Redesigning a nanobody against ribosomal protein uL22

The target was large ribosomal subunit protein uL22 from Spirochaetota: MEAKKGYKAFAKNLPMSPFKIRPIADNIRRKPYSEAIAILENLPNKGAKFLKKVIQSAAANALNQNNMLDEDSLYIKELMVDGGPIQKRMWPRSRGRADRLLKRSSHISVVVEEIGAGE

The starting nanobody, numbered sequentially along its chain, was: QVQLVESGGGLVQAGASLRLSCAASGSIDSGIYRRFGWYRQAPGKQRELVAAISVKTDKANYADSVKGRFTISRDRAKNMVYLQMNSLKPEDTAVYYCNFNDGYIDSSDQSWGQGTQVTVSS

Here is the predicted structure of the unmutated complex.
């Protein structure tokens, strides 16, 4: 059986550093969808909310495309958190020195797949 | 390891009903998503899943081609899985297989019955 069916969702240019999202993503990667959502709902930070929304979008795509699926049959096959555009902000006290601020953004890519499809 | 034995196939006229039975024996394992399914394979076509039922919740799912006509059900006490097939069409002609899927994240343990022939004449 070839594991060809993945259901994707993306979120681009999220106003948060990938360094803040990745630890959360690492904790839920490869977990069943229902477990991943439960973990994210118990975290009060914005990064967890971004991850939850993107993962829910991937699951919705799966359920809309395949009537044989339900949420309990899905797992997080891939979860990527990439760096997006970086904005450099000038601090008023000194220009072009260590006082520059970096405004980082993130891209989140999700693939969910049916549990047991990869055998 | 689960062992599966199908019965109930045969030759029927279009519009008739048939009920397939699948006797399951052995231990149902500890996978994270476990389901019974009925698959069918017509000559020259790929095997397709037509109905599935979750072991944990008894939620049933159906292929669009059989929705409203076929019903999957279980008798937990007898370890039986049934497929009630109503309003049969010649297009339903196939070998029907009972399947058990004991799913893990990257893999599954699947068990298959030997198959039972269903032929629907016009």
């Amino acid at each position: 059986m070839e594991a060809k069916k993945g259901y994707k969702a993306f979120a681009k240019n999220l106003p948060m550093s990938p360094f803040k999202i990745r630890p959360i993503a690492d904790n839920i990667r490869r977990k069943p969808y229902s477990e991943a959502i439960a973990i994210l709902e118990n975290l009060p930070n914005k990064g967890a909310k971004f991850l939850k929304k993107v993962i829910q979008s991937a699951a919705a795509n799966a359920l809309n495309q395949n009537n044989m699926l339900d949420e309990d049959s899905l797992y997080i096959k891939e979860l990527m958190v990439d760096g997006g555009p970086i904005q450099k902000r000038m601090w008023p006290r000194s220009r072009g020195r260590a006082d520059r601020l970096l405004k980082r953004s993130s891209h989140i890519s999700v693939v969910v797949e049916e549990i047991g499809a990869g055998e | 390891q689960v062992q599966l034995v199908e019965s109930g196939g045969g030759l029927v006229q279009a519009g008739a009903s048939l009920r397939l039975s699948c006797a399951a024996s052995g231990s149902i394992d500890s996978g994270i998503y476990r389901r019974f399914g009925w698959y069918r394979q017509a000559p020259g076509k790929q095997r397709e899943l037509v109905a599935a039922i979750s072991v944990k919740t008894d939620k049933a799912n159906y292929a669009d081609s059989v929705k409203g006509r076929f019903t999957i059900s279980r008798d937990r006490a007898k370890n039986m899985v049934y497929l009630q097939m109503n309003s049969l069409k010649p297009e339903d002609t196939a070998v029907y297989y009972c399947n058990f899927n004991d799913g893990y994240i990257d893999s599954s343990d699947q068990s298959w019955g030997q198959g039972t022939q269903v032929t629907v004449s016009s």

The structures here were modelled, and every effect on binding is a prediction drawn from them, not a measurement.

Round 1 changed the nanobody with Y33E, Y104G and S108D. In CDR1, Y33 had hydrogen-bonded to target D70 and packed against D72, S73 and I115. In CDR3, Y104 and S108 had hydrogen-bonded to the backbone of target G116. The prediction was a worse binder, and the starting sequence remained the working design. The variant could not be placed reliably, perhaps because glutamate brought negative charge close to the target's aspartates.

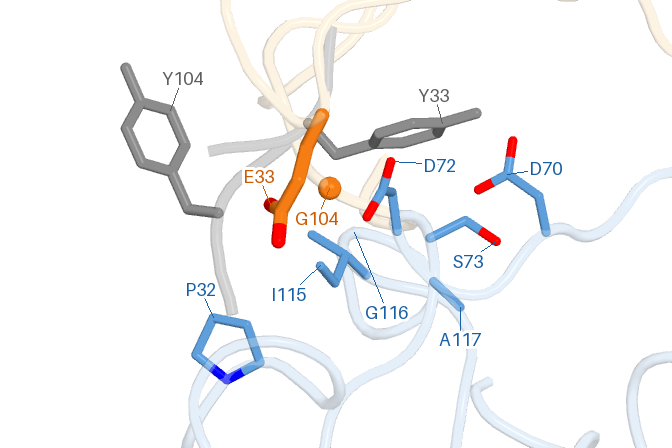
Y33E and Y104G laid onto the earlier pose near target D70, D72 and G116, with old side chains gray, new ones orange and target residues blue. Each close-up shows one of several predicted models, with close polar atoms joined by dashes; the description keeps to bonds found in a majority of the models.

Round 2 tried Y33N, R35D and A52M. Besides replacing the same tyrosine, it altered R35 in CDR1, which had formed a salt bridge with target E114, and A52 in CDR2, which had grazed target M68. Recognition of the target was predicted to deteriorate. No dependable pose emerged. Losing the ring and facing E114 with an acid were both plausible costs.

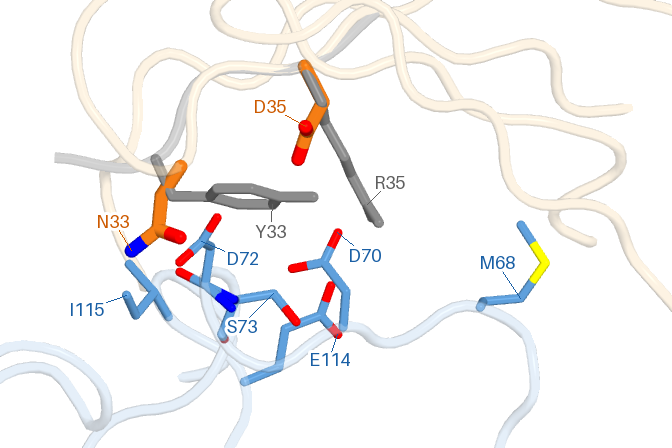
Y33N and R35D overlaid on the earlier pose near target D70, D72 and E114.

Round 3 combined I32A, K59I and Q110K. I32 in CDR1 had rested on target I115, K59 in CDR2 on target D70, and Q110 in CDR3 had brushed target M1. The set was predicted to reduce affinity. Its placement was uncertain, though less hydrophobic contact and the loss of a positive charge near D70 may have contributed.

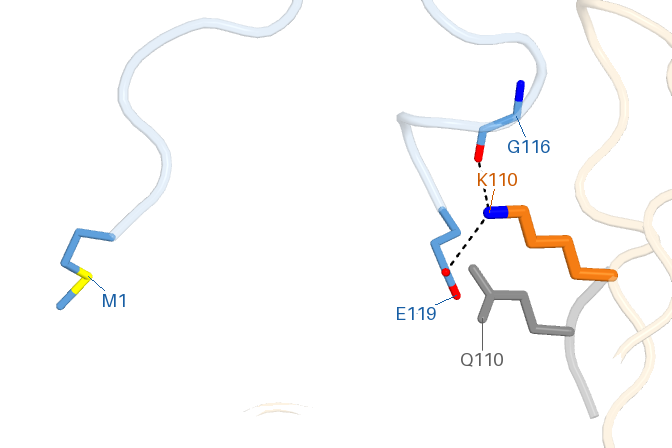
Q110K with target M1, G116 and E119.

Round 4 made Y33A, I105L and D106E. Alongside the tyrosine, it changed two CDR3 residues: I105 had packed against target R30, P32 and Y75, and D106 had formed a salt bridge with R30. Swapped into the working design, these changes impaired predicted binding and left the pose unresolved. Removing the ring at 33 was the most drastic change, making it the likeliest suspect.

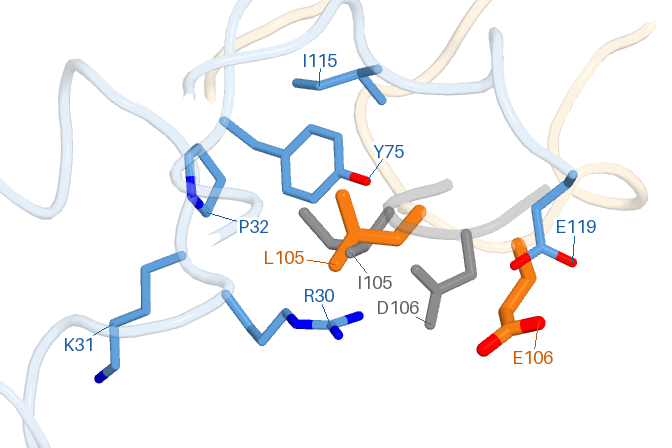
I105L and D106E near target R30, P32 and Y75.

Round 5 brought together K59Q, D106E and D109T. K59 had lain against target D70 and D106 had paired with target R30, while D109 in CDR3 had no steady partner. The model again gave a worse binder. Without a trustworthy pose, the contacts could not say which change mattered.

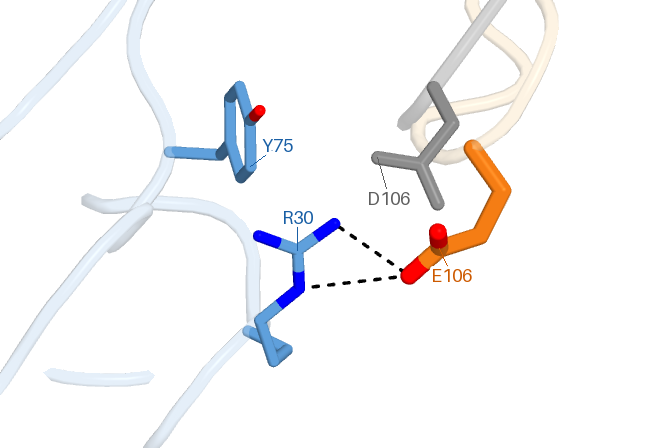
D106E beside target R30 and Y75.

Round 6 tested N61V alone. This CDR2 asparagine had hydrogen-bonded to the backbone of target N67 and packed against M68. Recognition was expected to deteriorate, and the complex could not be modelled with confidence. Valine's side chain cannot form hydrogen bonds, and the starting interface may have depended on that link.

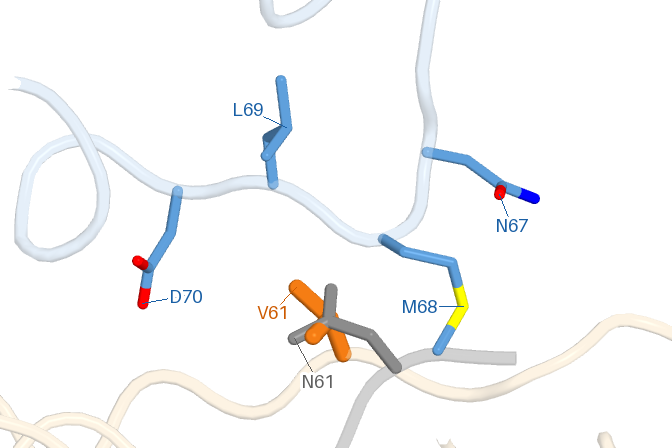
N61V beside target N67, M68 and D70.

Round 7 tried R35E, K59I and S108I at the nanobody residues that had met target E114, D70 and G116, respectively. The combination was predicted to lower affinity, with no clear pose. It removed positive charges near target acids as well as the serine hydroxyl, any of which could have hurt.

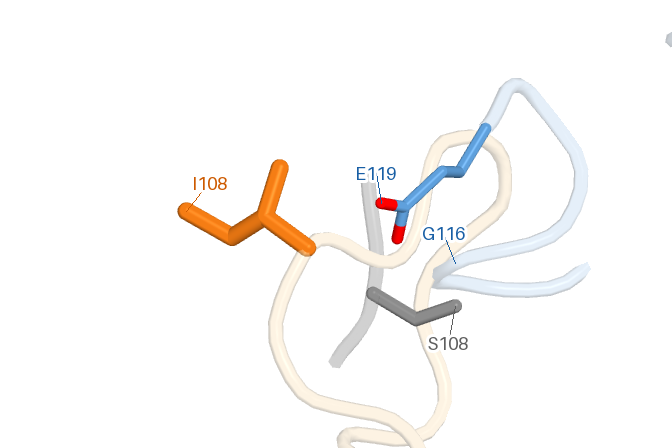
S108I laid onto the earlier pose near target G116 and E119.

Round 8 made only I105Q, replacing the isoleucine that had lain against target R30, P32 and Y75. Placed in the working design, it impaired predicted binding. The pose was uncertain, but a polar amide probably suited those largely nonpolar contacts less well than a hydrocarbon side chain.

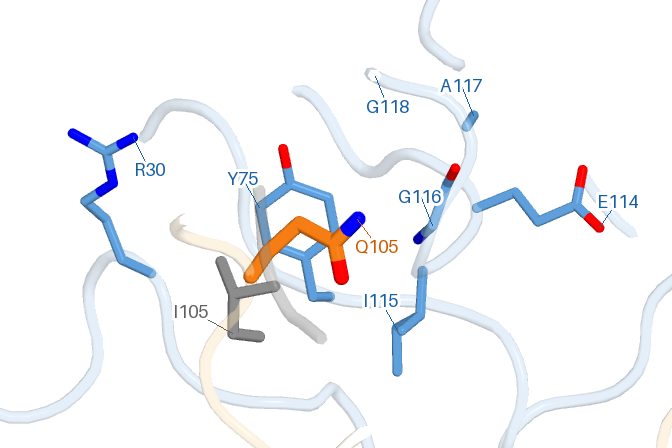
I105Q near target R30, Y75 and G116.

Round 9 introduced N101F in CDR3, where the asparagine had made no steady contact with the target. The prediction was a far better binder, and it became the working design. F101 only brushed target I115 and G116, while nanobody R35 lost its salt bridge with E114 and I105 lost its packing against P32. These contacts did not explain so large a gain. The ring may have helped CDR3 settle into a more favorable shape.

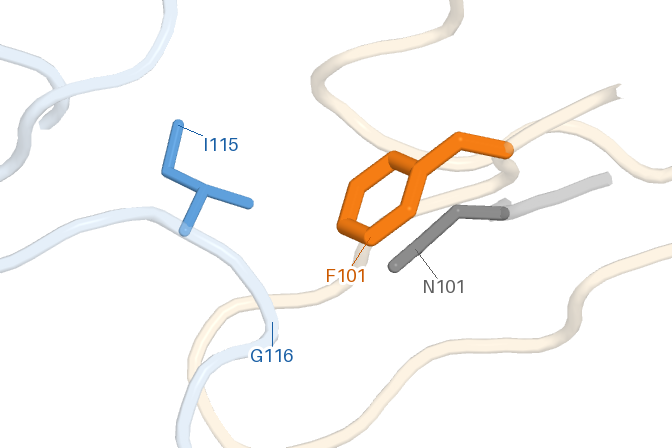
N101F beside target I115 and G116.

Round 10 tested D106E alone, lengthening the acid that had paired with target R30. Recognition was predicted to continue about unaltered, so the change was not kept. Glutamate made the same salt bridge, suggesting that the flexible arginine could accommodate either length.

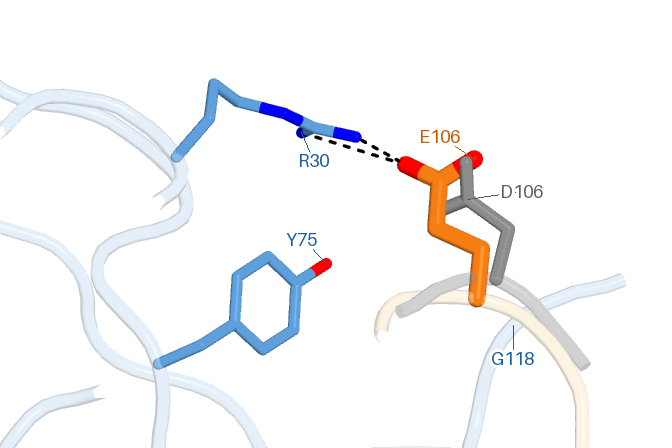
D106E with target R30, Y75 and G118.

Round 11 combined Y33F, S54N and I105L. Y33 had hydrogen-bonded to target D70 and packed against D70, D72, S73 and I115, while S54 in CDR2 had just reached D70. I105 had packed against target Y75 and shared a backbone hydrogen bond with G116. The set was predicted to enhance affinity, and all three changes were carried forward.

F33 kept the packing without the hydrogen bond, and N54 now hydrogen-bonded to both D70 and D72. L105 kept its predecessor's contacts and added packing against R30, while nanobody D106 gained a hydrogen bond to Y75. Asparagine may have taken over the polar role of the tyrosine hydroxyl, though no single change could be credited.

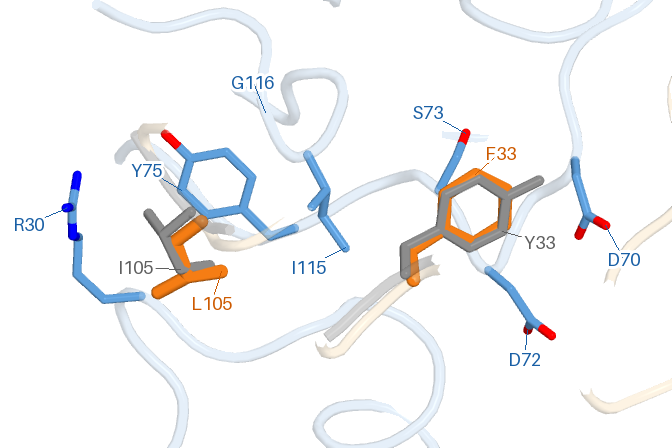
Y33F and I105L among target R30, D70, D72, Y75 and I115.

Round 12 made G103S, L105Y and S107T, all in CDR3. G103 had lightly touched target I115 and S107 had skimmed G116, while L105 had packed against R30 and Y75 and bonded to G116 through its backbone. In the working design, the changes severely impaired predicted binding. No reliable pose remained. Each added bulk, which may have crowded the loop or altered its shape.

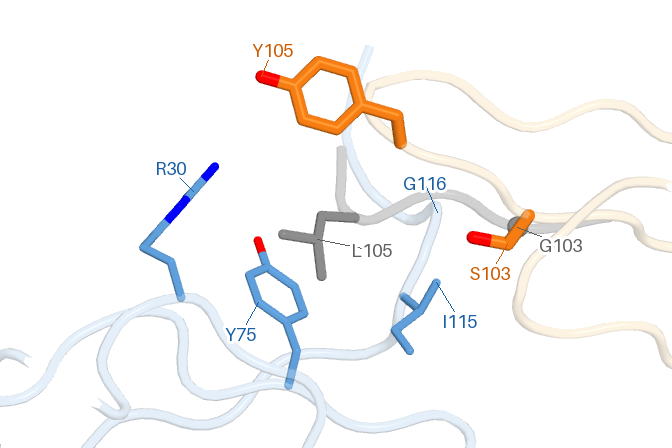
L105Y and G103S overlaid on the earlier pose near target R30, Y75 and I115.

Round 13 tried F33H, T57R and S108Y. F33 had packed against target D70, D72, S73 and I115, T57 in CDR2 had grazed D72, and S108 had hydrogen-bonded to the G116 backbone. The model gave a far worse binder.

Yet H33 hydrogen-bonded to the D72 backbone, R57 formed a salt bridge with D72, and nanobody K59 and N61 gained contacts with D70. Against that, H33 no longer packed on D70, Y108 lay against G116 without the serine's hydrogen bond, and nanobody Y104 lost its backbone bond to G116. A looser hold on the target's C-terminal tail may have outweighed the new polar contacts.

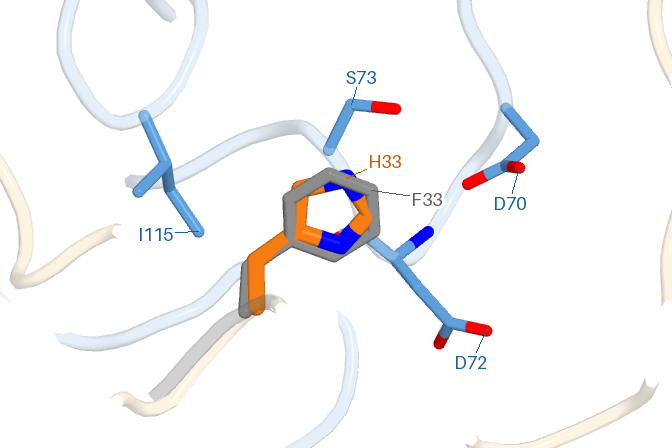
F33H among target D70, D72, S73 and I115.

Round 14 tested K56R at a CDR2 lysine with no steady target contact. Recognition was expected to stay about the same, and the change was set aside. R56 did form a salt bridge with target D72, but exposed ion pairs often add little because water competes for both charges.

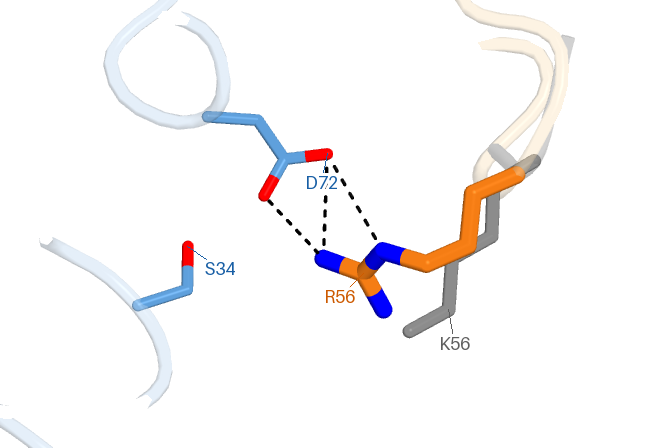
K56R with target S34 and D72.

Round 15 made D106Q. The aspartate had formed a salt bridge with target R30, a hydrogen bond with Y75 and a backbone hydrogen bond with G118. The change was predicted to be roughly neutral for affinity and was not kept. Glutamine made only glancing contact with those residues and G116, so the acid's interactions appeared dispensable in this design.

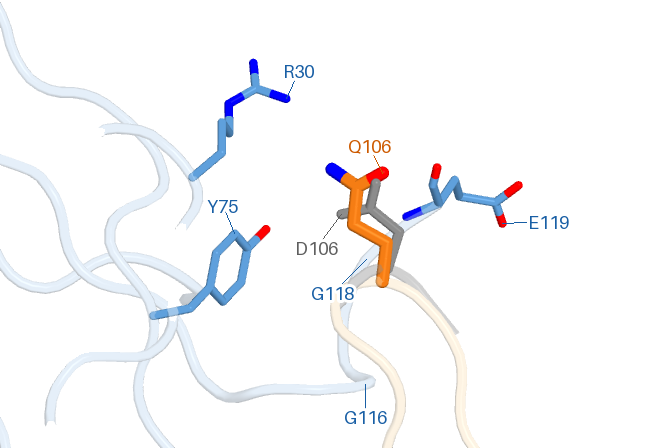
D106Q near target R30, Y75, G116 and G118.

Round 16 combined K56R, N61V and D106E. K56 had no steady partner, N61 by now only packed against target M68, and D106 had engaged target R30, Y75 and G118. Swapped in together, the changes boosted predicted binding and gave the new working design.

R56 paired with D72, V61 packed against M68, and nanobody A63 joined it there. E106 kept the R30 salt bridge and the G118 backbone bond but lost the bond to Y75. None of these changes had helped alone, although N61V had been tested only in the starting design. With the hydrogen bond to target N67 already gone, valine may have had less to lose and suited the greasy methionine.

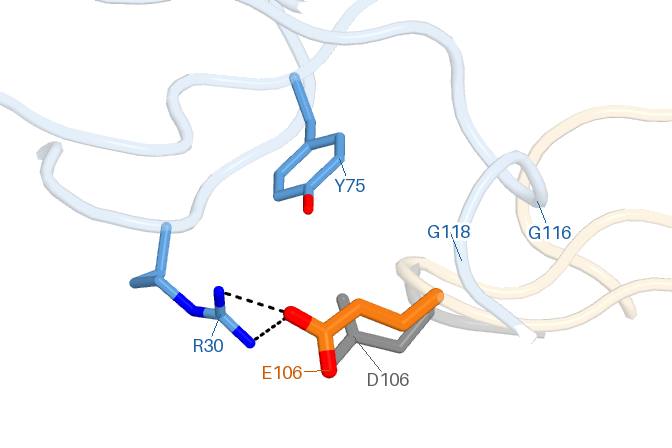
D106E beside target R30, Y75, G116 and G118.

Round 17 tried N54D, V61Y and G103A. N54 had hydrogen-bonded to target D70 and D72, V61 had rested on M68, and G103 had brushed I115. The prediction was a far worse binder, with no settled pose. An aspartate facing the target's acids would probably be repelled, though added bulk at 61 or 103 could also have contributed.

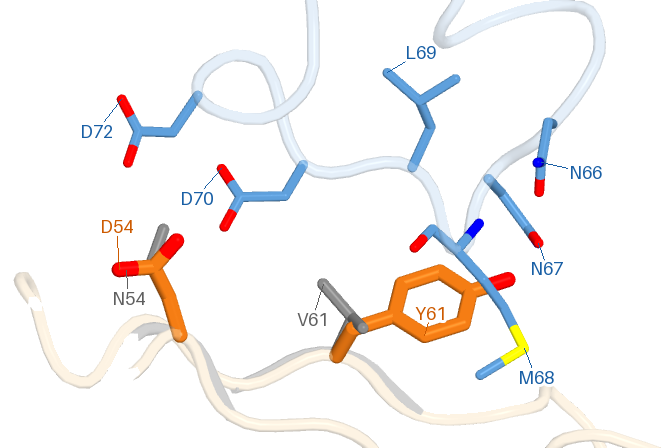
V61Y and N54D laid onto the earlier pose near target M68, D70 and D72.

Round 18 made N54S, Y104F and E106S. N54 had bonded to target D70 and D72, Y104 had lightly touched I115 and G116, and E106 had engaged R30 and the G118 backbone. Recognition was predicted to deteriorate sharply, and the variant could not be placed with confidence. Serine may have been too short to replace the bonds made by N54, but the three changes were not separated.

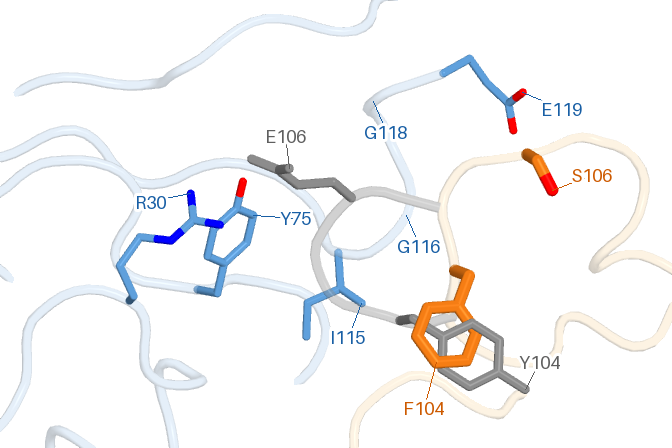
E106S and Y104F overlaid on the earlier pose near target R30, I115 and G118.

The best design came from round 16 and carried Y33F, S54N, K56R, N61V, N101F, I105L and D106E. It was predicted to bind far better than the start, with a confidently modelled interface. Its sequence was: QVQLVESGGGLVQAGASLRLSCAASGSIDSGIFRRFGWYRQAPGKQRELVAAINVRTDKAVYADSVKGRFTISRDRAKNMVYLQMNSLKPEDTAVYYCNFFDGYLESSDQSWGQGTQVTVSS

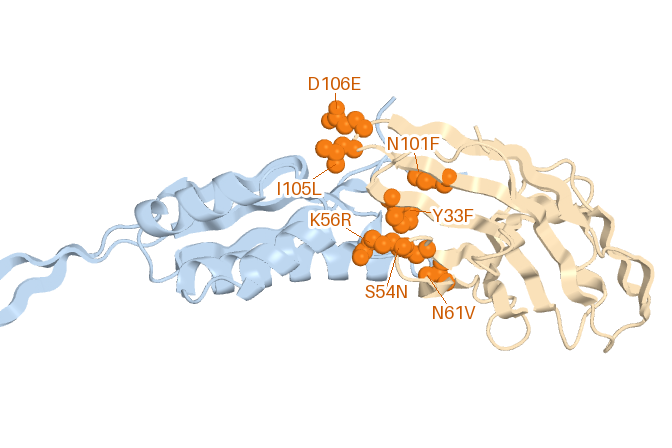
The final complex, with the target pale blue, the nanobody pale orange and side chains that differ from the start shown as orange spheres.

For this target, the predictions favor phenylalanine at nanobody position 101, the only change that helped on its own, despite its slight contact. They also favor a hydrophobic ring at 33 against target D72, S73 and I115, and a neutral hydrogen-bond donor such as asparagine at 54 facing D70 and D72. Target M68 suited the hydrophobic cluster of nanobody L49, V61 and A63, although valine appeared useful only alongside other changes. Nearby, nanobody D64 hydrogen-bonded to target N67.

In CDR3, the models favor an aliphatic side chain at 105 against target Y75, serine at 108, and backbone hydrogen bonds to the tail around target G116. Salt bridges seemed less decisive, since adding one at 56 or removing one at 106 barely moved the prediction. The predictions argue against a polar residue at 105. More tentatively, because the changes came in groups, they argue against acids facing target D70 and D72, small or polar replacements for the ring at 33, and extra bulk at 103, 105 or 108.